# Designing a minibinder for a haloacid dehalogenase superfamily protein

The target is a haloacid dehalogenase superfamily protein from Bacillales.

Target sequence: MNVLWDFDGTIFDTYPSLVEGFVKVSQKDLDRIEVLKWLKLDSKTAFKHYGISEDQRGEFEKFHNHYSKQSSRPFDYIGDALASVDQNIIVTHRDKESTKYLLDQFHLAKYFKEIVSVEEDGFTRKPHVSSYEYVLKTHSIDLVVGDRELDLIPARQLKIKTVAFQNPNIEADFHIESYEDFIPTVLNQL

Starting binder sequence: SEEQEKQDEEYLEAKDDLLIAYYELSQEYAEEIKEAGVTPEDLMEIFLEVIDAFIKLIDENPDEPILDVYNRYKDELKELLKELIKERIEEKLQ

Modelled complex:
């Protein structure tokens, strides 16, 4: 069993730090609930909506990475889920350095064979299929886990089964709210 | 049944293609969306209207596979999505 994972909102609860990044860079009193709704749609769209320039994206990434290093934690039971399968691969819009830092802080890096940072590695952002196709050149993937439609659309295009994490309203083969259900609800049903 | 499973898969494939267009259009019109005060809920409502139009096309063509119907009308459905986004922007600015 080989699994491809999103990172933000899937392995680590990083939405609070993403929201704070927008608030900090904009220097405005933004509605945090609205910011989260735009981020759940697409982070690139959120950047454009709030007028985050390319110059400000560097500052945003600094704040987001700083806050996530200070406050973001993995979701409960994710270690058990990662240990229950043969290989794990990350495909994320987050940079590799920040991703590796968080994984190392919680001793989770050992579970991952590869980390693909979509834009850093030169791929078009999800839901474009190119980053998943790259992974499939050297790995077989049986399952994709993500929290947004963006993560799951390319999996369906490639006929790979999907798990929606903490998002009951998007189309997926399986829906879970906690990784304690990963084995009984997902793996045992494959 | 195998026929129902194939129809379900074809519907999802078409819906995913429309979702890709939705993400692309949301990015393309992001500045206008912001200026008009169009919300994520507004955009979801628009997407569901396009899905309703697609479902009507399926119902009007019951003898055809769902992907054949989609491929015939996909450009019109994507143009409808664009038109509805532009109309919502105009409505919010009034």
């Amino acid at each position: 069993m080989n699994v491809l994972w999103d990172f933000d909102g899937t392995i680590f609860d990083t939405y609070p730090s993403l929201v704070e990044g927008f608030v900090k860079v904009s220097q405005k009193d933004l509605d945090r609930i609205e910011v989260l709704k735009w981020l759940k749609l697409d982070s690139k769209t959120a950047f454009k909506h709030y007028g985050i320039s390319e110059d400000q994206r560097g500052e945003f990434e600094k704040f987001h990475n700083h806050y996530s290093k200070q406050s973001s934690r993995p979701f409960d039971y994710i270690g058990d889920a990662l240990a229950s399968v043969d290989q794990n691969i990350i495909v994320t819009h987050r940079d590799k350095e920040s991703t590796k830092y968080l994984l190392d802080q919680f001793h989770l890096a050992k579970y991952f064979k590869e980390i693909v940072s979509v834009e850093e590695d030169g791929f078009t952002r999800k839901p474009h299929v190119s980053s998943y196709e790259y992974v499939l050149k050297t790995h077989s993937i049986d399952l994709v886990v993500g929290d947004r439609e963006l993560d799951l659309i390319p999996a369906r295009q490639l006929k790979i089964k999907t798990v929606a994490f903490q998002n009951p309203n998007i189309e997926a083969d399986f829906h879970i709210e906690s990784y304690e259900d990963f084995i009984p609800t997902v793996l045992n049903q494959l | 049944s195998e026929e129902q499973e194939k129809q379900d898969e074809e519907y999802l494939e078409a819906k995913d293609d429309l979702l890709i267009a939705y993400y692309e259009l949301s990015q393309e019109y992001a500045e206008e969306i912001k200026e008009a005060g169009v919300t994520p809920e507004d955009l979801m409502e628009i997407f569901l209207e396009v899905i309703d139009a697609f479902i009507k096309l399926i119902d009007e063509n019951p003898d055809e596979p769902i992907l054949d119907v989609y491929n015939r009308y996909k450009d019109e459905l994507k143009e409808l999505l664009k038109e509805l986004i532009k109309e919502r922007i105009e409505e919010k600015l009034q």

Every structure and every outcome described here was computed, not measured, so all that is said about binding is a prediction.

## Helix 1, from Leu12 to Ala30

Round 1 combined L12E + Y23Q + Q27E on the binder's first helix. The binder with all three was predicted to be a far weaker hit than the reference, which here was the starting design. In the reference, Leu12 sat against the target's Arg156 and Glu171, Tyr23 against Leu41 and Leu150, and Gln27 hydrogen-bonded to Asp42 while touching Lys44 and Thr45. The variant's placement was too uncertain to read new contacts. Y23Q probably cost nonpolar contact, and Q27E put a negative charge near Asp42, but the three effects cannot be separated.

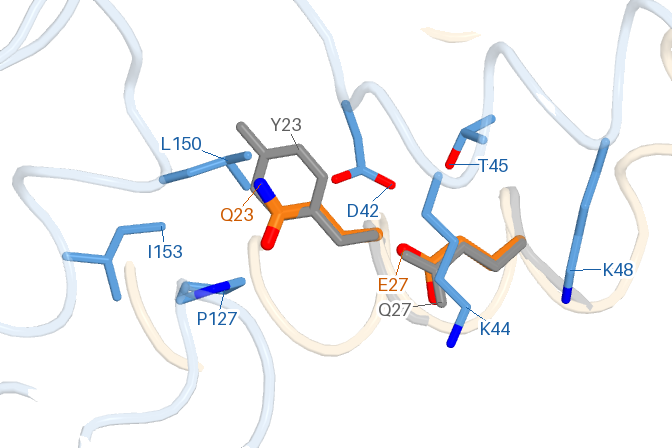
Y23Q and Q27E laid onto the earlier design's pose, with the old side chains in gray, the new ones in orange and target residues including Asp42, Lys44 and Leu150 in blue. Dashes in these pictures mark polar contacts in a single prediction; a bond that most other predictions lack is treated as absent in the text.

Round 2 made a single replacement, I20L, in the middle of helix 1. What I20L does to binding, by prediction, is weaken it. Ile20 had rested against the target's Ile153. Leucine is just as nonpolar and about the same size, and the model did not settle on a pose for it, so the contacts offer no explanation.

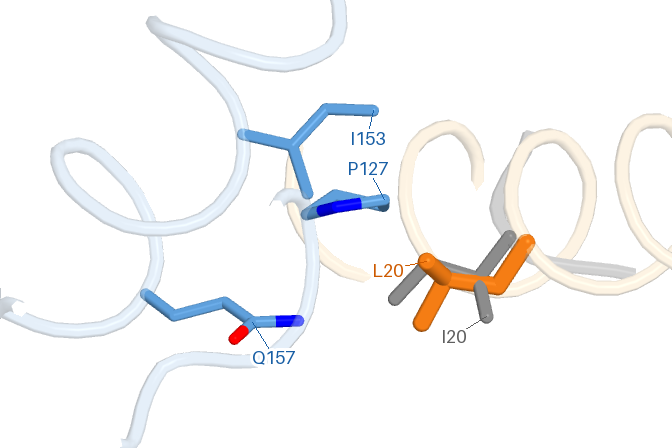
I20L, shown with the target's Pro127, Ile153 and Gln157.

Round 3 paired D16A + Y23F. With both applied, binding to the target was presumably much reduced. Asp16 had formed a salt bridge with the target's Arg156 and touched Ile153, while Tyr23 had lain against Leu41 and Leu150. Alanine has no charge to offer Arg156, which may account for the loss. Y23F only removes a hydroxyl, but this pair alone cannot clear it of blame, and the new pose was unreliable.

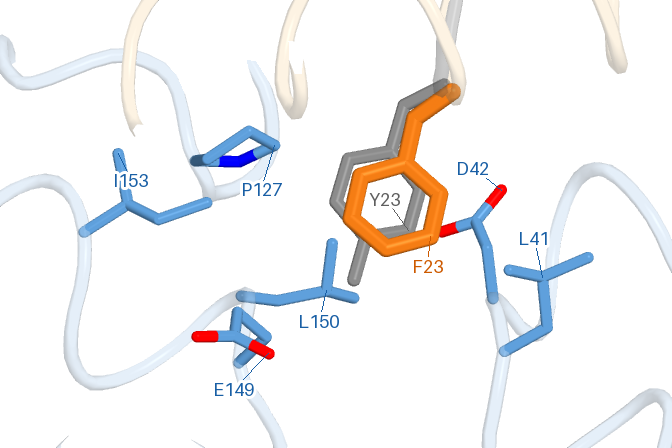
Y23F laid onto the earlier design's pose, near the target's Leu41, Glu149, Leu150 and Ile153.

Round 4 returned to the start of the interface with L12F. The L12F mutant should, by prediction, bind the target less avidly than the reference. Leu12 had touched Arg156 and the loop residue Glu171. Phenylalanine is also nonpolar but larger and aromatic. Without a dependable pose for it, the reason for the loss stays open.

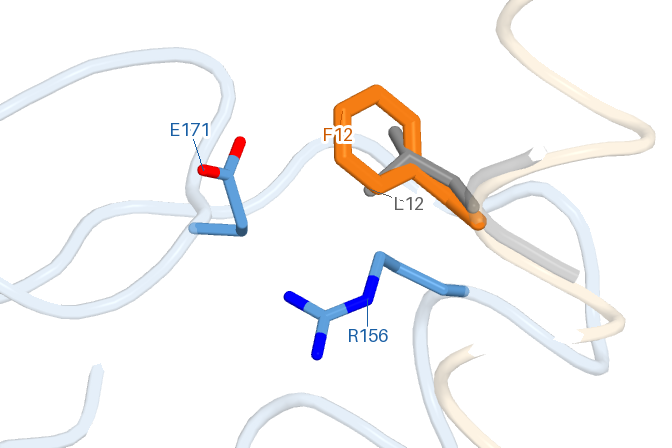
L12F beside the target's Arg156 and Glu171.

Round 5 combined L12V + Y23L + A30F. With these in place, the target was predicted to be engaged worse than by the reference. The replacements affected Leu12's contacts with Arg156 and Glu171, Tyr23's with Leu41 and Leu150, and Ala30's with Lys48. All three new side chains are nonpolar, so greasiness alone was evidently not enough. Y23L does give up an aromatic ring, but the model gave no trustworthy new contacts, and no single replacement can be held responsible.

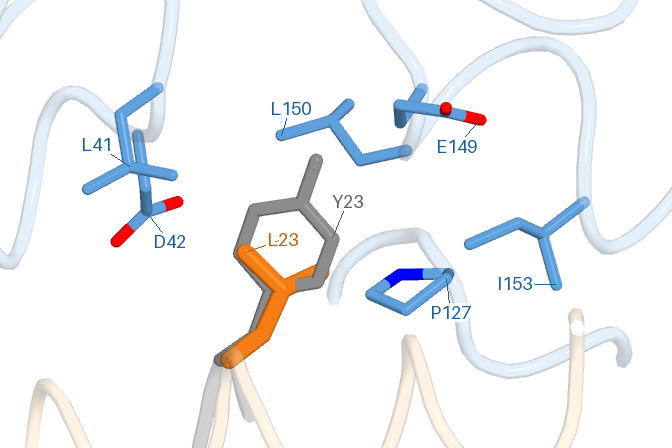
Y23L, with the target's Leu41, Asp42, Glu149, Leu150 and Ile153 drawn.

## Asp16 and its neighbor Ile20

Round 6 tested D16L alone. The binder with D16L was predicted to be a far weaker hit than the reference. Asp16 had paired its negative charge with the target's Arg156 and also touched Ile153. Leucine could suit Ile153 but cannot form a salt bridge, and that missing charge is the likeliest cause. The variant's own pose was unclear.

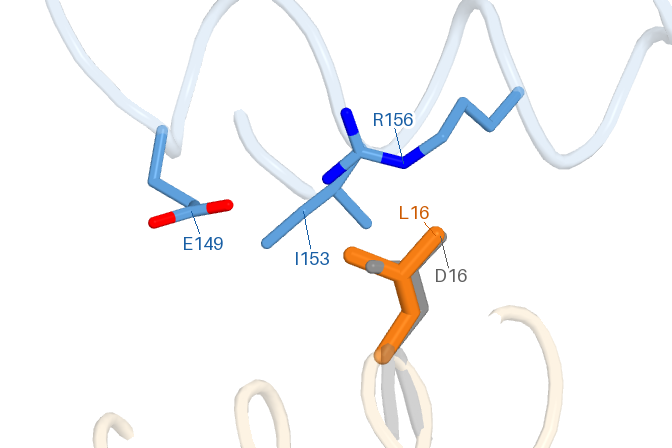
D16L laid onto the earlier design's pose, near the target's Glu149, Ile153 and Arg156.

Round 7 placed two aromatic rings on the same stretch with D16F + I20F. What this pair does to binding, by prediction, is weaken it greatly. The reference had Asp16 bridged to Arg156, and both Asp16 and Ile20 against Ile153. Phenylalanine at 16 again removes the charge, which probably hurt, though the bulkier side chain at 20 may have contributed. The new arrangement could not be resolved.

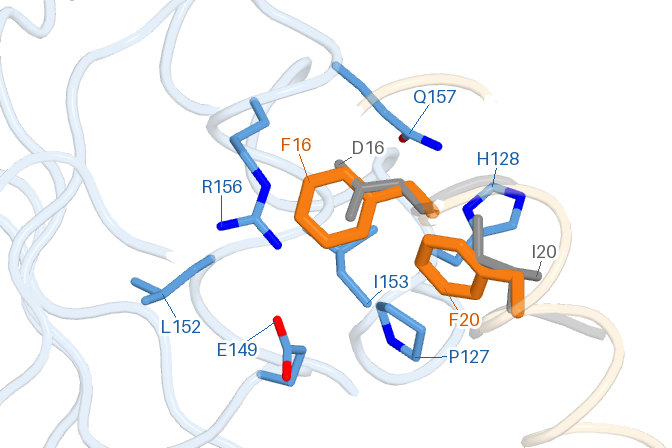
D16F and I20F laid onto the earlier design's pose, with the target's Pro127, Glu149, Ile153 and Arg156 among the residues drawn.

Round 8 tried D16Y. With D16Y applied, binding to the target was presumably much reduced. Tyrosine keeps some polarity through its hydroxyl, but it is normally uncharged and so no substitute for aspartate's salt bridge to Arg156. That fits the outcome, although no reliable pose was available to confirm it.

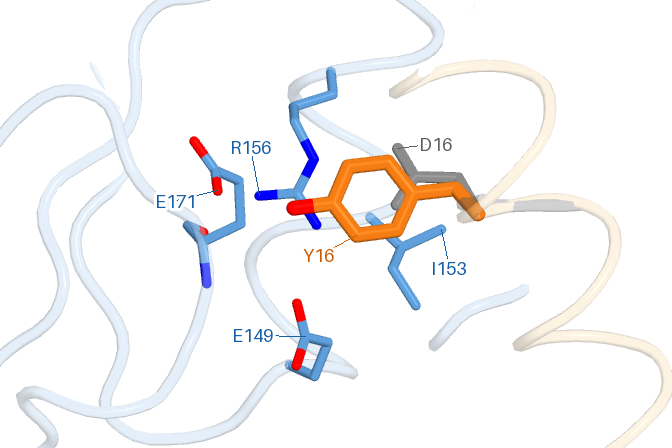
D16Y laid onto the earlier design's pose, beside the target's Glu149, Ile153, Arg156 and Glu171.

## The end of helix 1 and the second helix

Round 9 paired K34L, near the end of helix 1, with L43V on helix 2. The K34L + L43V mutant should, by prediction, bind the target about as the reference does. The side chain of Lys34 had hydrogen-bonded to the backbone of the target's His49. Leu34 lost that bond but still lay against His49. Val43, being smaller, kept only a faint contact with Trp38. Neither change seems to have mattered much, unless one offset the other. The reference stayed as it was.

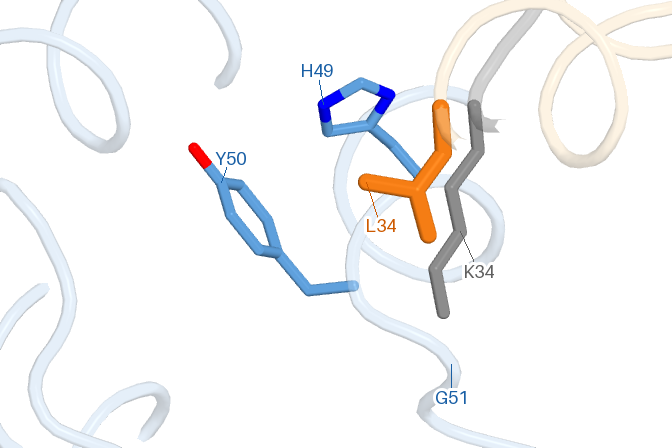
K34L next to the target's His49, Tyr50 and Gly51.

Round 10 joined Q27K on helix 1 to E41N on helix 2. With both in place, the target was predicted to be engaged far worse than by the reference. Gln27 had bonded to Asp42 and touched Lys44 and Thr45; Glu41 had formed a salt bridge with the target's Lys37. Q27K brings a positive charge close to Lys44, and E41N removes the charge that paired with Lys37. Either could explain the loss, and the pose was too poorly defined to choose between them.

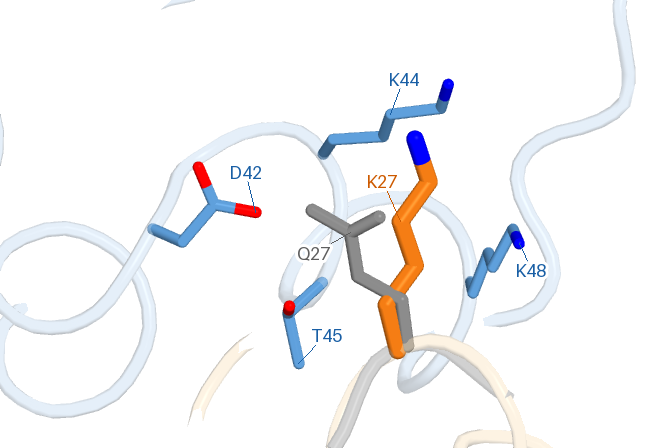
Q27K laid onto the earlier design's pose, among the target's Asp42, Lys44, Thr45 and Lys48.

Round 11 combined Y23R + L43I. The binder with this pair was predicted to be a far weaker hit than the reference. Tyr23 had touched Leu41 and Leu150, and Leu43 had touched Trp38. Arginine puts a charge against those two nonpolar target leucines, a plausible cause, while L43I keeps a nonpolar side chain. Still, the two were not tested apart, and no steady new contacts could be read.

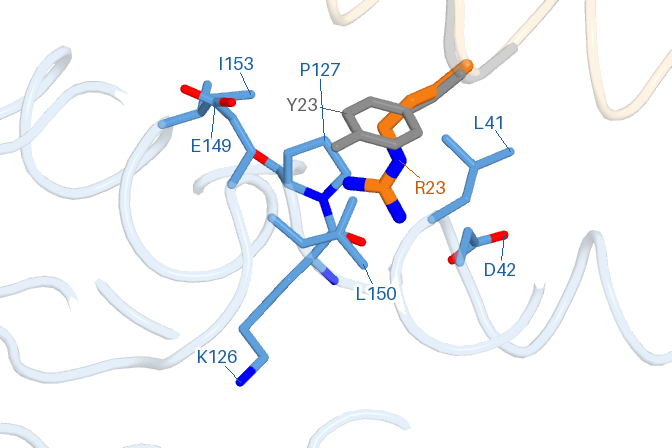
Y23R laid onto the earlier design's pose, with the target's Leu41, Lys126, Glu149 and Leu150 among the residues drawn.

## Helix 1 again, from Gln7 to Lys34

Round 12 brought together Q7D + D16A + Q27E. What this trio does to binding, by prediction, is weaken it greatly. Gln7 had no lasting contact with the target. Asp16 had its salt bridge with Arg156, and Gln27 its hydrogen bond to Asp42. Losing the charge at 16 is again a likely contributor, but the set does not isolate it, and the variant's pose was not dependable.

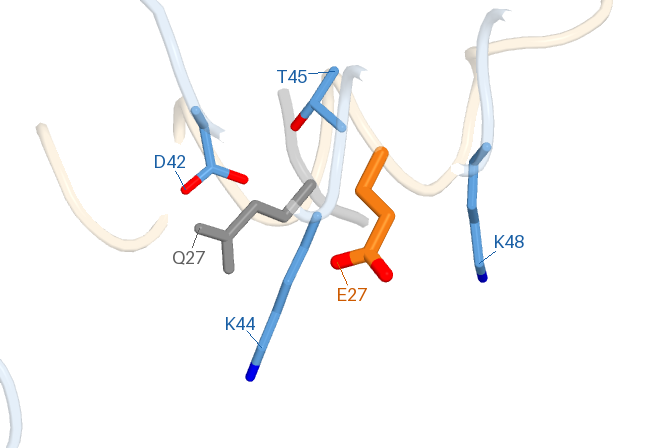
Q27E near the target's Asp42, Lys44, Thr45 and Lys48.

Round 13 changed one residue at the edge of the interface, E13A. With E13A applied, binding to the target was presumably maintained at about the same level. Glu13 had only grazed the target's Lys159, and Ala13 made no lasting contact. So little was there to lose that the result is unsurprising. The reference did not change.

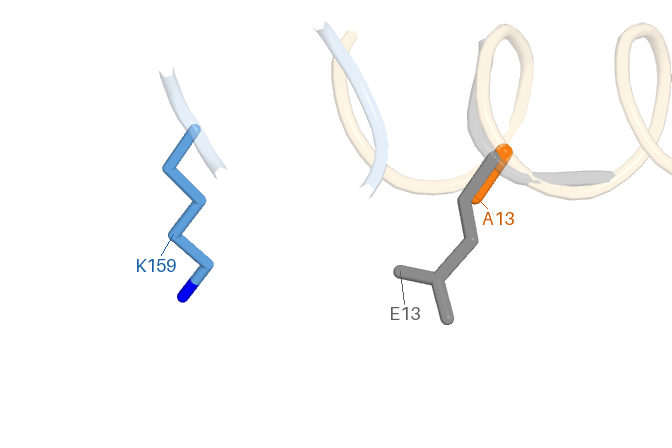
E13A beside the target's Lys159.

Round 14 paired Y23F + K34A. This mutant should, by prediction, bind the target more avidly than the reference. Phe23 kept the contacts with Leu41 and Leu150 and added one with Glu149. Ala34 gave up the hydrogen bond to His49's backbone but still touched His49. A purely nonpolar ring may suit the two leucines better than tyrosine, though the gain belongs to the pair. Both replacements were carried forward into the new reference.

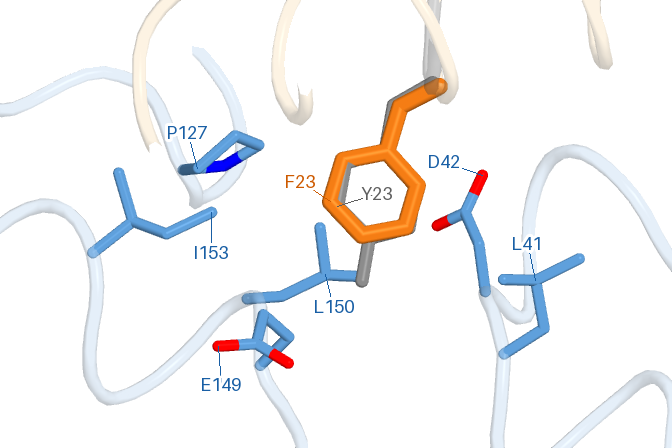
Y23F against the target's Leu41, Glu149, Leu150 and Ile153.

## The start of helix 2

Round 15 combined E9P + I20L on helix 1 with P40S at the start of helix 2. With all three in place, the target was predicted to be engaged worse than by the reference. Pro9 lost a marginal contact with Lys159. Leu20 touched Pro127 instead of Ile153. Ser40 gained hydrogen bonds to Glu34 through both its backbone and its side chain and kept Trp38, but lost contact with Lys37. Proline within a helix tends to disrupt it, so E9P may have done harm, but the blame cannot be assigned.

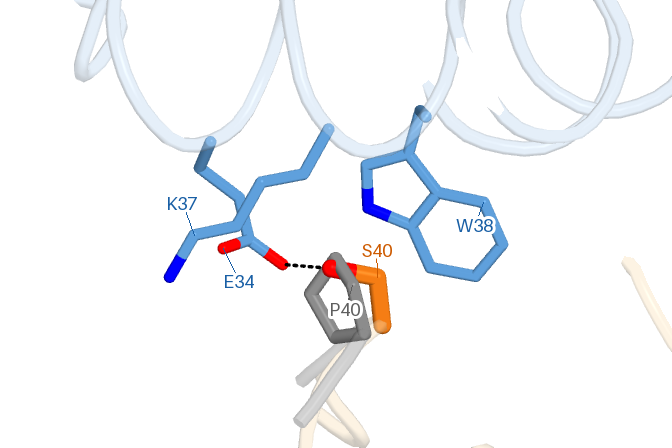
P40S with the target's Glu34, Lys37 and Trp38.

Round 16 tested P40I alone. The binder with P40I was predicted to be a stronger hit than the reference. Pro40 had touched Lys37 and Trp38; Ile40 kept both and added Leu41, plausibly because it is a larger nonpolar side chain. Elsewhere, Gln27 lost its bond to Asp42 and its contact with Thr45, but its backbone now bonded to Lys48. Glu41 came close to the target's Glu34, a like charge. P40I joined the reference.

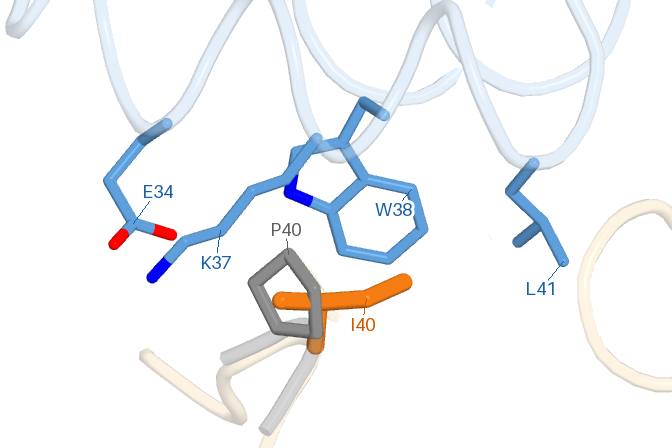
P40I with the target's Glu34, Lys37, Trp38 and Leu41.

## Ala30 and the helix face around it

Round 17 made the small replacement A30S. What A30S does to binding, by prediction, is weaken it. Ser30 still touched the target's Lys48, as Ala30 had, but the hydrogen bond from Gln27's backbone to Lys48 disappeared. That loss may be part of the reason, though one contact is thin evidence.

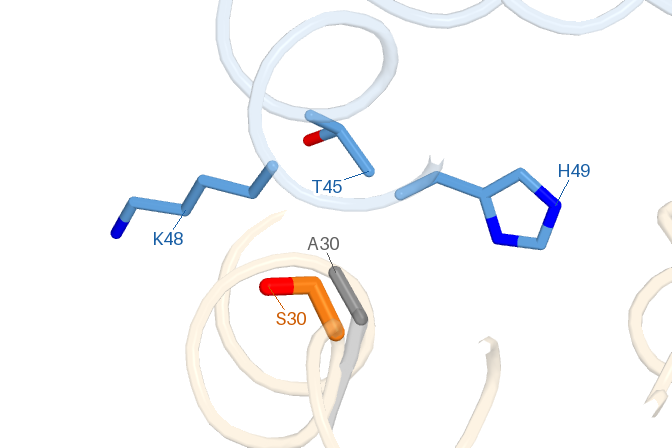
A30S near the target's Thr45, Lys48 and His49.

Round 18 combined L19F + S26I + A30S. With these applied, binding to the target was presumably enhanced. Phe19 held the same neighbors as Leu19, Glu149 and Ile153. Ser26 had only brushed Leu41 and Thr45, whereas Ile26 settled against Trp38 and Leu41, a natural match for a nonpolar side chain. Ser30 now made just a slight contact with Lys48. Lys15 gained a salt bridge with Glu171, and Phe23 exchanged Glu149 and Ile153 for Asp42. Since A30S alone had looked unfavorable, the benefit more likely came from the other two, but neither was tested separately. All three were carried forward.

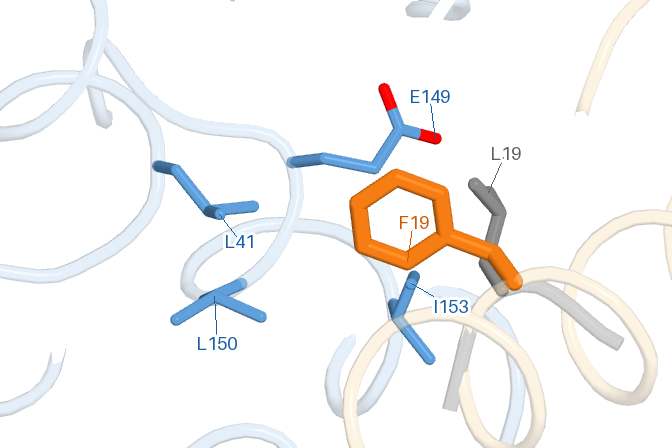
L19F with the target's Leu41, Glu149, Leu150 and Ile153.

## The final design

The design from round 18 is the overall best. It carries L19F + Y23F + S26I + A30S + K34A + P40I and is predicted to bind far better than the starting design.

Final binder sequence: SEEQEKQDEEYLEAKDDLFIAYFELIQEYSEEIAEAGVTIEDLMEIFLEVIDAFIKLIDENPDEPILDVYNRYKDELKELLKELIKERIEEKLQ

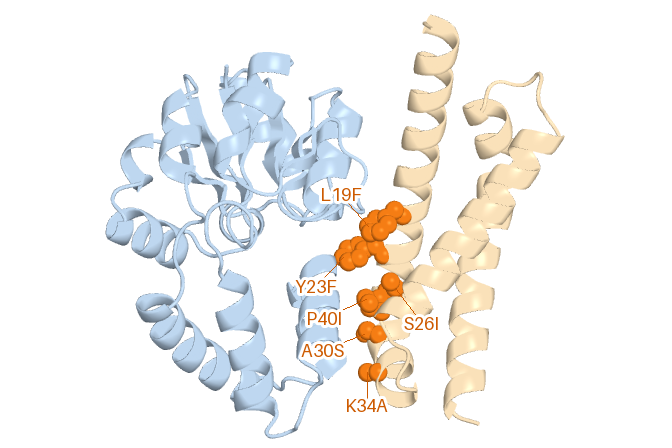
The whole final complex, with the target in pale blue, the binder in pale orange and the side chains that differ from the start as orange spheres.

## What this target wants from a binder

The predictions favor a mostly nonpolar helix 1 with a few well-placed charges. The firmest lesson is at 16: keep aspartate, facing the target's Arg156. Alanine, leucine, phenylalanine and tyrosine all came with large predicted losses, and leucine and tyrosine did so on their own.

Position 23 appears to want a nonpolar aromatic side chain against Leu41 and Leu150. Phenylalanine was part of a predicted gain, while sets with glutamine, leucine or arginine there all lost. Its earlier failure came alongside D16A. At 12 and 20, the original leucine and isoleucine are the safest choices, since even the similar L12F and I20L were unfavorable alone.

Around Trp38 and Leu41, nonpolar side chains look useful. Isoleucine at 40 has direct support; isoleucine at 26 and phenylalanine at 19 are promising but were tested only together. Position 43 seems to tolerate valine, though that too was seen only in a pair.

At 27, the predictions lean toward neutral glutamine: sets with glutamate or lysine there fared far worse, though never in isolation. Glu41 is worth keeping for Lys37, with similar doubt. Lys34's hydrogen bond looks dispensable, as does Glu13. Position 30 depends on its surroundings, so serine there should be judged with its neighbors. Above all, avoid removing the charge at 16 or placing polar or charged side chains against the target's leucines.